# Editing a minibinder against a nucleotidyltransferase family protein

The target is a nucleotidyltransferase family protein from Eubacteriales.

Target sequence: MSEEMKELYRQIAKIGRQYGAAKVVLYGSRARGDNRQRSDIDLAIYGIDDRGRQAQLAQAIEDLPTLLDFDLVFVRADTDPKLLQNIEKDGVSLMSKYEEKRDK

Starting binder sequence: PSEAERRQIRRQLEELFPLKEEYFAEEEAARKAELARAGSGEDREDIEELFARRERRAYAYFAMNREKLLAKL

The two are predicted to dock like this:
């Protein structure tokens, strides 16, 4: 993983904490390590149910200085169970309010 | 940094502007192609918003990389 990508993931984690997310999980090809260079960045965001805050967090992430696109999912009780299985199987936590370790 | 490293940084800095111009030329061509395919209606508005967001991020990306290179000199 490039230094540029490591810094981008750190900035995503910082934004997740700033907006009060319980957890931000990278999933999909980038989490598995089988991504293409231009693959989207797939993120699952837990613990934010307010639509205004969801929109603000999404804006902040989508404005990060990268040429890559983001695919954001705000996890809810009614989120597609198949998607949740994929996130649980492949996901890599970028931040969790339940852990003290931080990438800084 | 070494003299060789400074020369490499200066070359990267000099190449940044034409890379940026090439990127935006390709983006404009892609935007026009998507608009031509979509016709009228809500698909056009979604396409315009997508490319506007990509434009903002790309300007930020190129500005950030320029500042990082300058900081290394």

All structures and binding outcomes here are model predictions, and experiments might show something different.

## Step 1: R56I, R57V and Y61V

Assessed for binding to the target, the R56I/R57V/Y61V variant is predicted to bind less strongly than the starting design, our first reference. Two arginines and a tyrosine on binder helix 2 give way to branched aliphatic residues. Neither design docks convincingly, so there are no reliable contacts to explain the loss, and the reference stays.

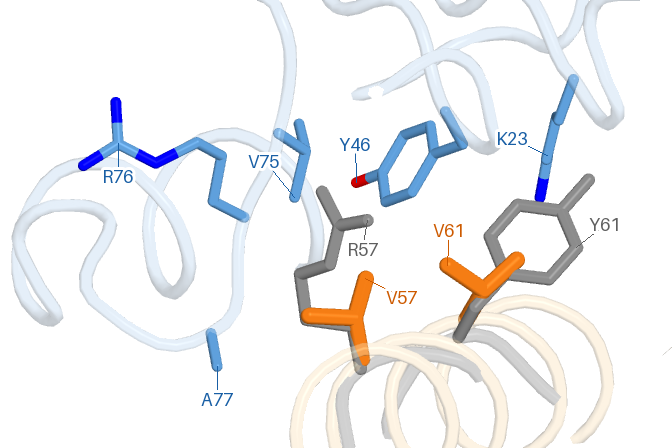
R57V and Y61V near target Lys23, Tyr46, Val75, Arg76 and Ala77, with the old binder laid onto the new pose (old side chains gray, new ones orange, target residues blue). In every panel, a dashed line is a polar contact in that particular model; the text follows the consensus of the predictions, so the two can differ.

## Step 2: Y23W

With Y23W made, predicted binding to the target improves. The binder now takes up a defined position, with Trp23 on its first helix lying against Leu67 in a target loop. The indole offers more nonpolar surface than tyrosine, which plausibly covers the leucine better. This variant becomes the reference.

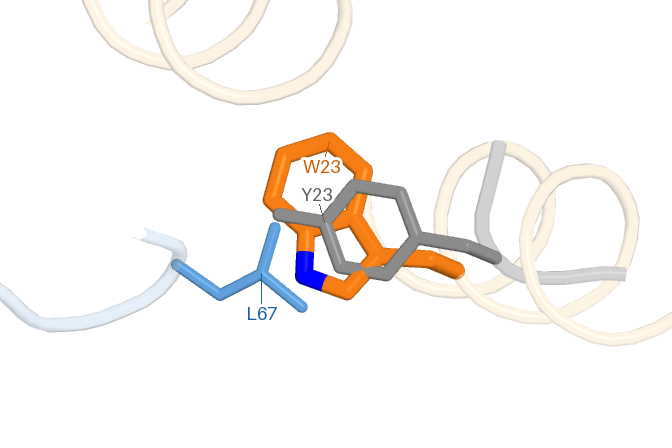
Y23W beside target Leu67.

## Step 3: R10Y

With R10Y in place, modelled binding is about the same as for the reference. Neither arginine nor tyrosine makes lasting contact with the target from this spot on helix 1, which fits the lack of effect. The edit is not kept.

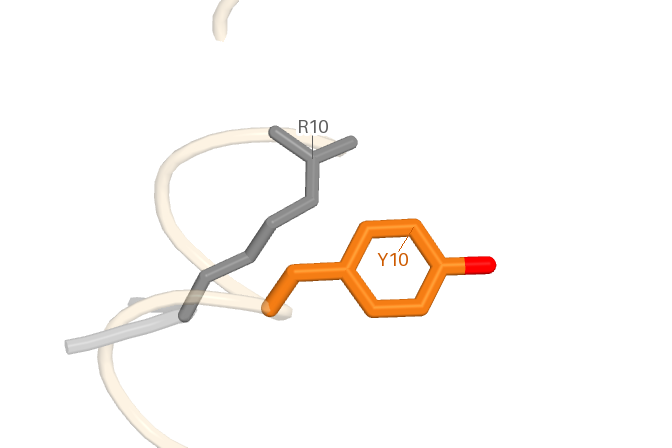
R10Y, with no target residue close enough to draw.

## Step 4: R54K, R57K and M64Q

Per the model, R54K, R57K and M64Q together severely impair recognition of the target. In the reference, binder Arg54 and Arg57 both form salt bridges with target Asp69. Arg57 also lies along target Glu62 and Asp63 and hydrogen-bonds to the Glu62 backbone, while binder Met64 rests on target Pro65.

The variant has no dependable placement. Lysine keeps the charge but lacks arginine's flat array of hydrogen-bond donors, and glutamine is a more polar partner for proline. Any of these helix 2 edits could be responsible, and all are dropped.

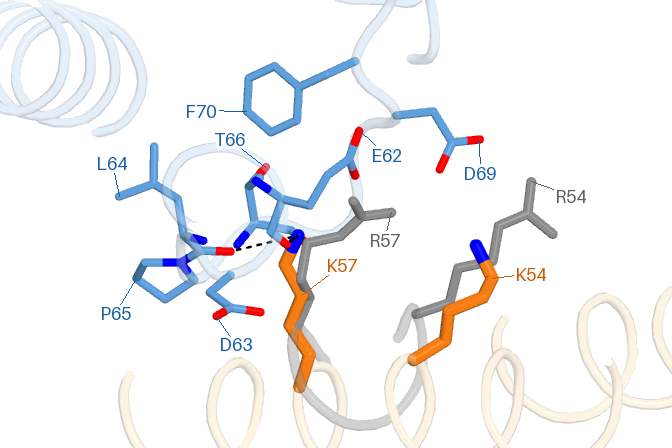
R57K and R54K with target Glu62 through Thr66, Asp69 and Phe70.

## Step 5: A60I

Carrying A60I, the binder is expected to bind worse than the reference. Its Ala60, on helix 2, sits against target Pro65, and with isoleucine there the docking becomes uncertain. The likely reading is that a methyl group fits this close approach and a branched side chain crowds it. Ala60 stays.

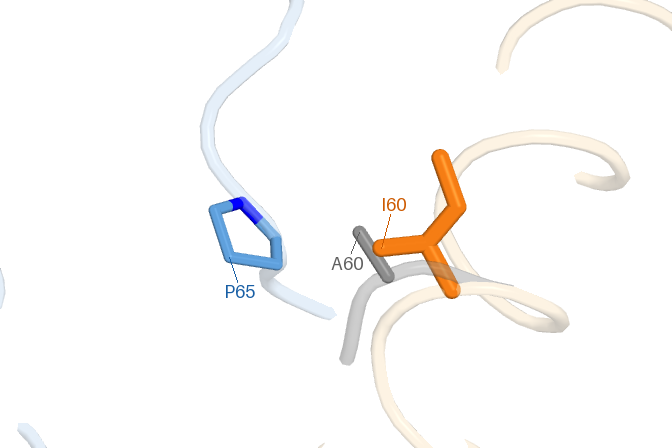
A60I beside target Pro65.

## Step 6: A58E

The A58E variant is computed to bind the target far less strongly than the reference. Ala58 on binder helix 2 only grazes target Leu67, yet the glutamate variant finds no clear binding mode. A longer, charged side chain may intrude on the nonpolar packing around that leucine. The edit is discarded.

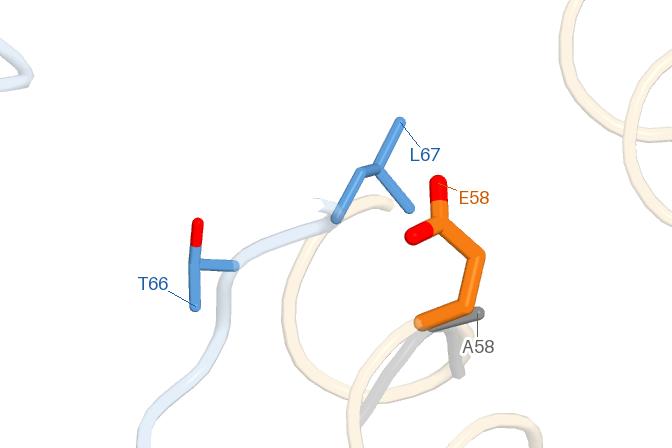
A58E, superposed on the earlier pose, with target Thr66 and Leu67.

## Step 7: R54Q, A58T and F62Q

Making R54Q, A58T and F62Q would badly compromise binding, according to the prediction. On the reference's helix 2, Arg54 pairs with target Asp69, while Phe62 packs against target Leu67 and Ala58 brushes it. The variant cannot be placed reliably. Loss of the charge, loss of the aromatic ring and added bulk at position 58 could each contribute. The reference is unchanged.

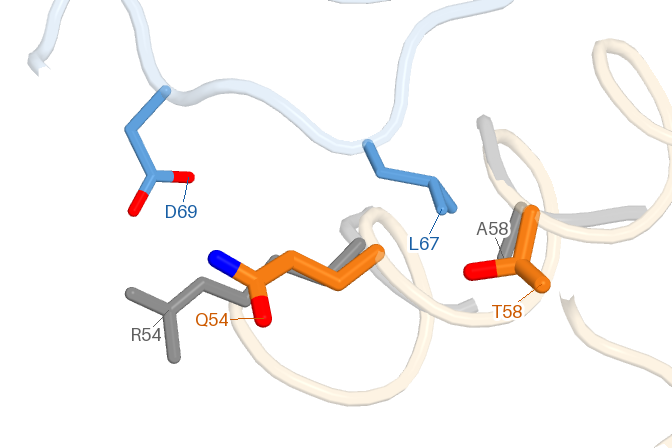
R54Q and A58T, superposed on the earlier pose, with target Leu67 and Asp69.

## Step 8: A30E

With A30E in place, predicted binding is stronger than for the reference. Neither residue at this helix 1 position holds a contact with the target, so the interface does not explain the gain. An effect within the binder's own fold is possible, though unproven. A30E joins Y23W in the new reference.

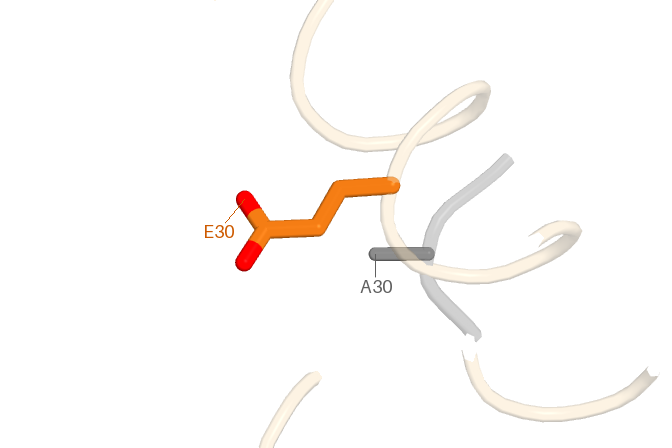
A30E, with no target residue in drawing range.

## Step 9: D46A

Per the model, D46A probably impairs recognition of the target. Binder position 46 on helix 2 has no persistent target partner before or after, so contacts give no reason. The aspartate might help stabilize the binder itself, and it is retained.

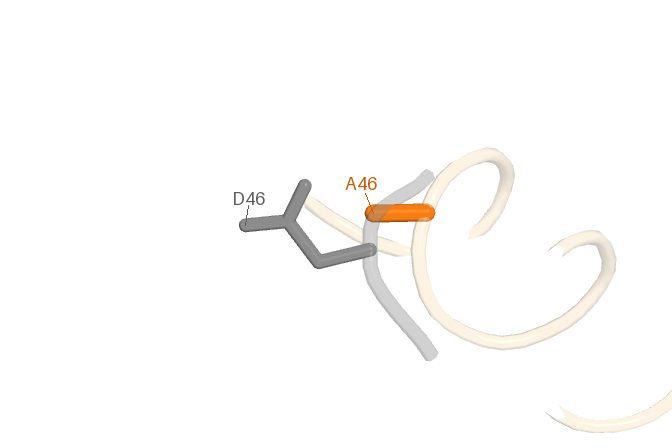
D46A, with no target residue near enough to show.

## Step 10: A25P, E34A and L50F

Carrying A25P, E34A and L50F, the binder is predicted to bind far worse than the reference. None of the original residues steadily engages the target, yet the variant loses its defined docking. Proline within binder helix 1 is a natural suspect, since it cannot donate a backbone hydrogen bond, but this step does not isolate it. None of the edits is kept here.

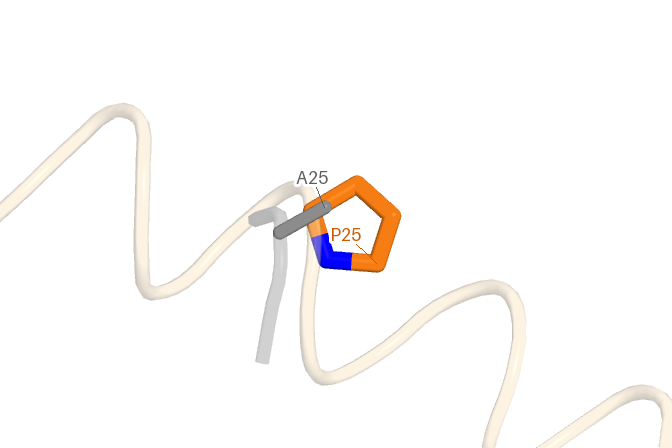
A25P, with no target residue close enough to draw.

## Step 11: I47V, L50F and R53A

When its binding is modelled, the I47V/L50F/R53A variant holds the target more strongly than the reference. All three edits lie on binder helix 2. Phe50 packs against target Asp69, where Leu50 had no stable partner. Ala53 only skims target Glu62, on which Arg53 used to rest, and binder position 47 stays out of the interface.

Nearby, binder Arg56 gains a salt bridge to target Asp63, and binder Arg57 gains packing against target Leu64 and Phe70. Trimming position 53 may let these arginines settle in, though no edit can take sole credit. The result also suggests that L50F alone does not account for the loss in step 10. This variant becomes the reference.

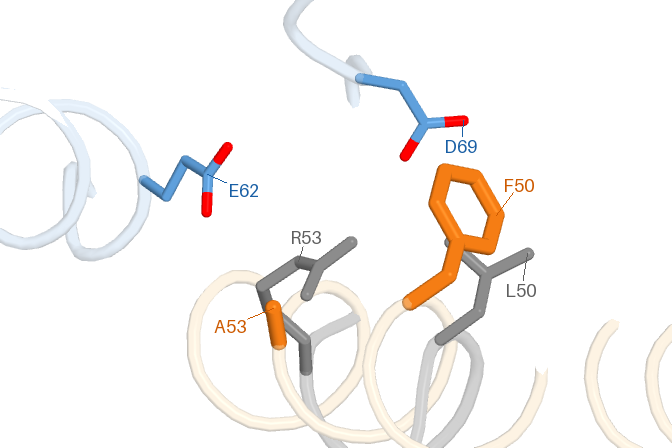
R53A and L50F with target Glu62 and Asp69.

## Step 12: R57K

If R57K is made, computed binding falls steeply. In the reference, binder Arg57 hydrogen-bonds to the backbone of target Glu62 and Leu68, pairs with Asp69, and nestles among Glu62, Asp63, Leu64, Thr66 and Phe70. With lysine, no convincing complex emerges.

Isolated from its companions in step 4, this edit shows that positive charge is not enough for the model. A single amino group presumably cannot span the acceptors that a guanidinium reaches. Arg57 stays.

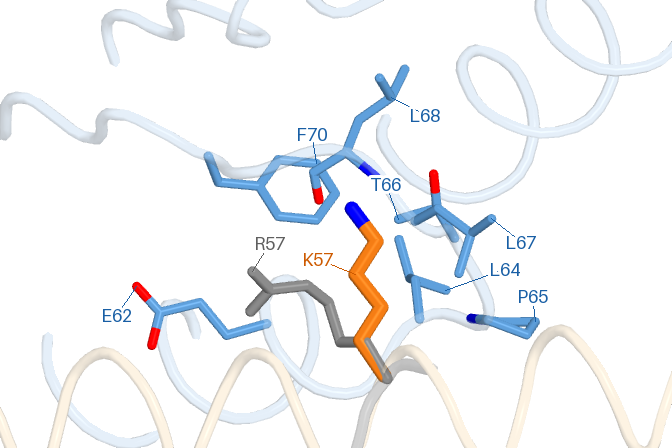
R57K, superposed on the earlier pose, with target Glu62, Leu64 through Leu68, and Phe70.

## Step 13: A53I, R54E and R56A

With A53I, R54E and R56A in place, expected binding is far weaker than for the reference. The edits remove the arginines that link binder position 54 to target Asp69 and position 56 to target Asp63, and the placement becomes unreliable. Binder Glu54 may also repel Asp69, while Ile53 adds bulk where alanine just reached target Glu62. These effects cannot be separated, and the set is dropped.

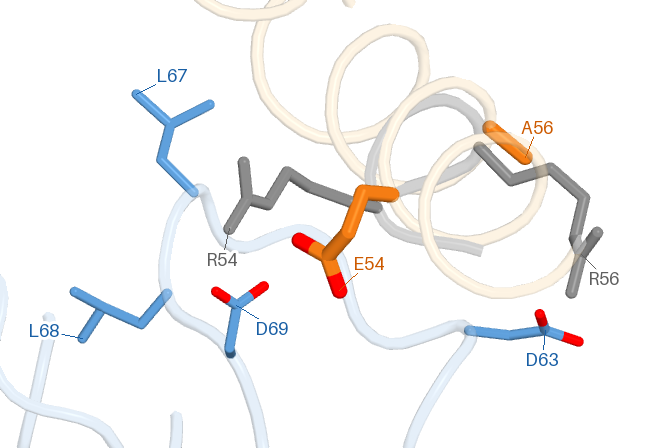
R54E and R56A, superposed on the earlier pose, with target Asp63, Leu67, Leu68 and Asp69.

## Step 14: F17Q, P18R and K72M

Per the model, F17Q, P18R and K72M together probably enhance recognition of the target. Binder positions 17 and 18 on helix 1 and 72 on helix 2 make no sustained target contact in either design, leaving the gain unexplained by the interface. Replacing a proline might regularize helix 1, but that is conjecture. All three edits pass into the new reference.

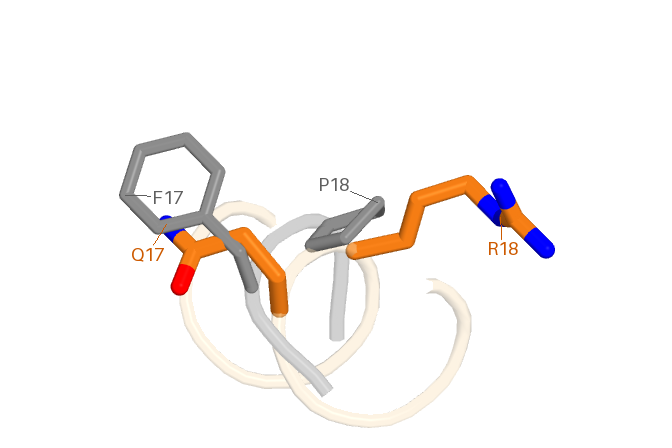
F17Q and P18R, with no target residue in drawing range.

## Step 15: Y61H

Carrying Y61H, the binder is modelled as binding far worse than the reference. Its Tyr61, on helix 2, lies across target Pro65, Thr66 and Leu67 and reaches Glu4 in a target helix. The histidine variant has no well-defined position on the target, probably because its smaller, more polar ring covers this surface poorly. Tyr61 is retained.

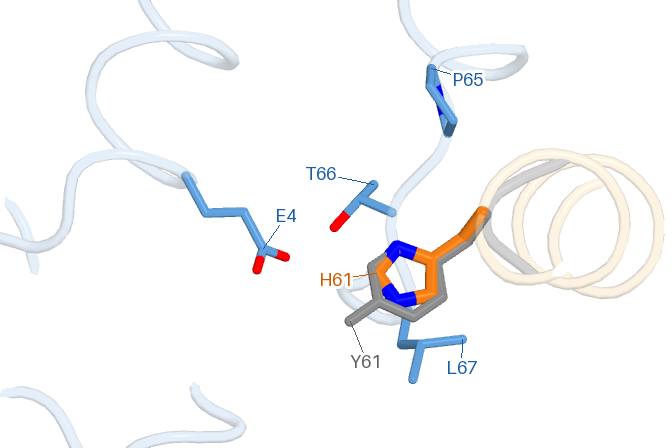
Y61H, superposed on the earlier pose, with target Glu4, Pro65, Thr66 and Leu67.

## Step 16: R54L

The R54L variant is predicted to bind much less strongly than the reference. Leucine suits a helix but cannot replace the salt bridge from binder Arg54 to target Asp69, and the docking becomes doubtful. Earlier replacements here came with other edits, whereas this one points to the arginine itself. The reference stands.

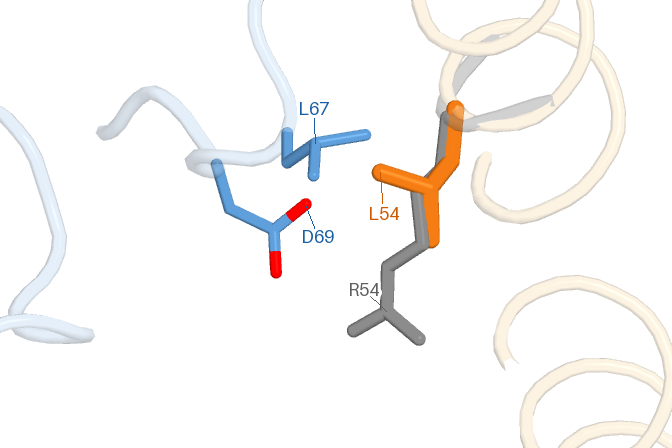
R54L, superposed on the earlier pose, with target Leu67 and Asp69.

## Step 17: R10Y, E15D and K32R

Making R10Y, E15D and K32R leaves predicted binding essentially untouched. These helix 1 positions have no regular target partners before or after, and two of the swaps preserve charge, which may be why so little changes. None is carried forward.

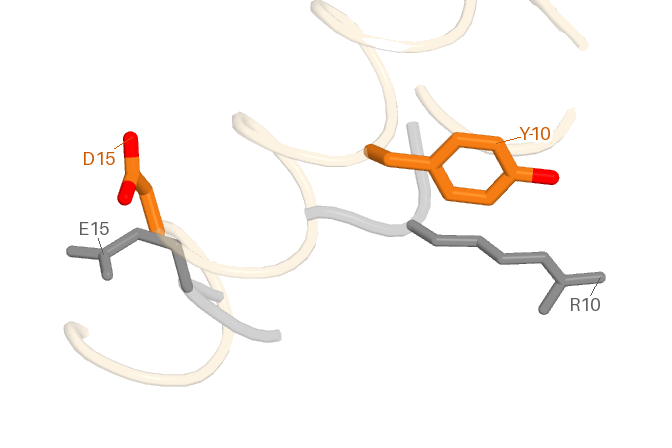
R10Y and E15D, with no target residue near enough to show.

## Step 18: E45R

With E45R in place, computed binding is about level with the reference. Neither side chain at this helix 2 position keeps contact with the target. Although the target site is acidic, extra positive charge outside the interface seems to bring nothing here. Binder Glu45 stays.

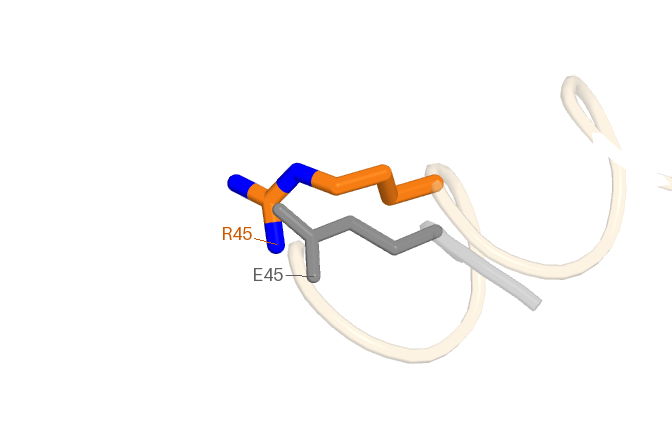
E45R, with no target residue close enough to draw.

## Step 19: R10Y

Per the model, R10Y probably leaves recognition of the target as it is in the reference. The binder has changed since step 3, but its position 10 still forms no lasting target contact with either side chain. The edit is not adopted.

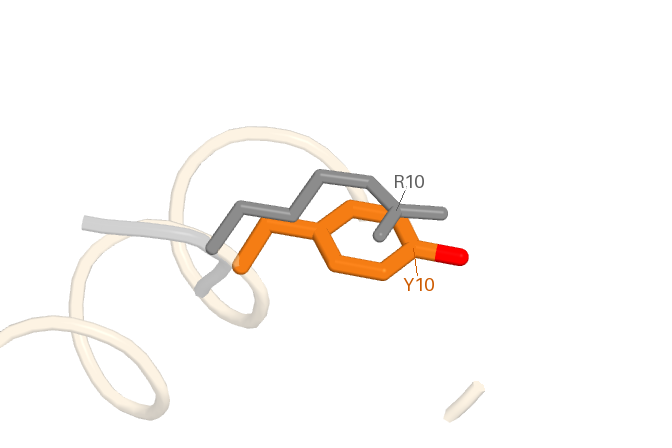
R10Y, with no target residue in drawing range.

## The final design and what the target wants

The best design is the reference from step 14, carrying F17Q, P18R, Y23W, A30E, I47V, L50F, R53A and K72M. It is predicted to bind far better than the start, with a confidently modelled interface.

Final binder sequence: PSEAERRQIRRQLEELQRLKEEWFAEEEAERKAELARAGSGEDREDVEEFFAARERRAYAYFAMNREKLLAML

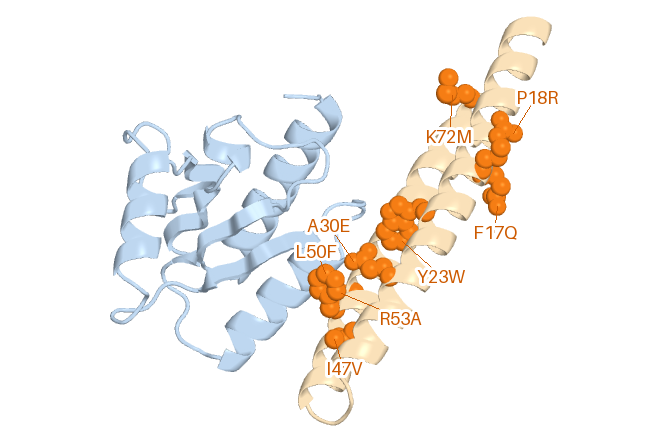
The whole final complex, with the target pale blue, the binder pale orange and side chains that differ from the start as orange spheres.

The predictions favor a binder that meets the target's Glu62 to Phe70 stretch with two kinds of chemistry. The acidic residues call for arginines: binder Arg54 and Arg57 pair with target Asp69, and binder Arg56 with target Asp63. Arg57 also grips the target backbone. Single edits support Arg54 and Arg57, while the roles of Arg56 and of binder Phe50, which lies against Asp69, rest on contacts and combined edits.

The target's nonpolar Pro65 and Leu67 call for hydrophobic cover. Binder Trp23 and Phe62 meet the leucine, binder Ala60 and Met64 meet the proline, and binder Tyr61 spans both. Large aromatic rings are favored at positions 23 and 61, and small side chains at 58 and 60.

The predictions argue against lysine at binder position 57, losing the arginine at 54, histidine at 61, glutamate at 58, added bulk at 60 and, less certainly, proline inside a helix. Positions outside the interface also deserve care, since the model prefers binder Glu30 and Asp46 to alanine even though neither steadily touches the target.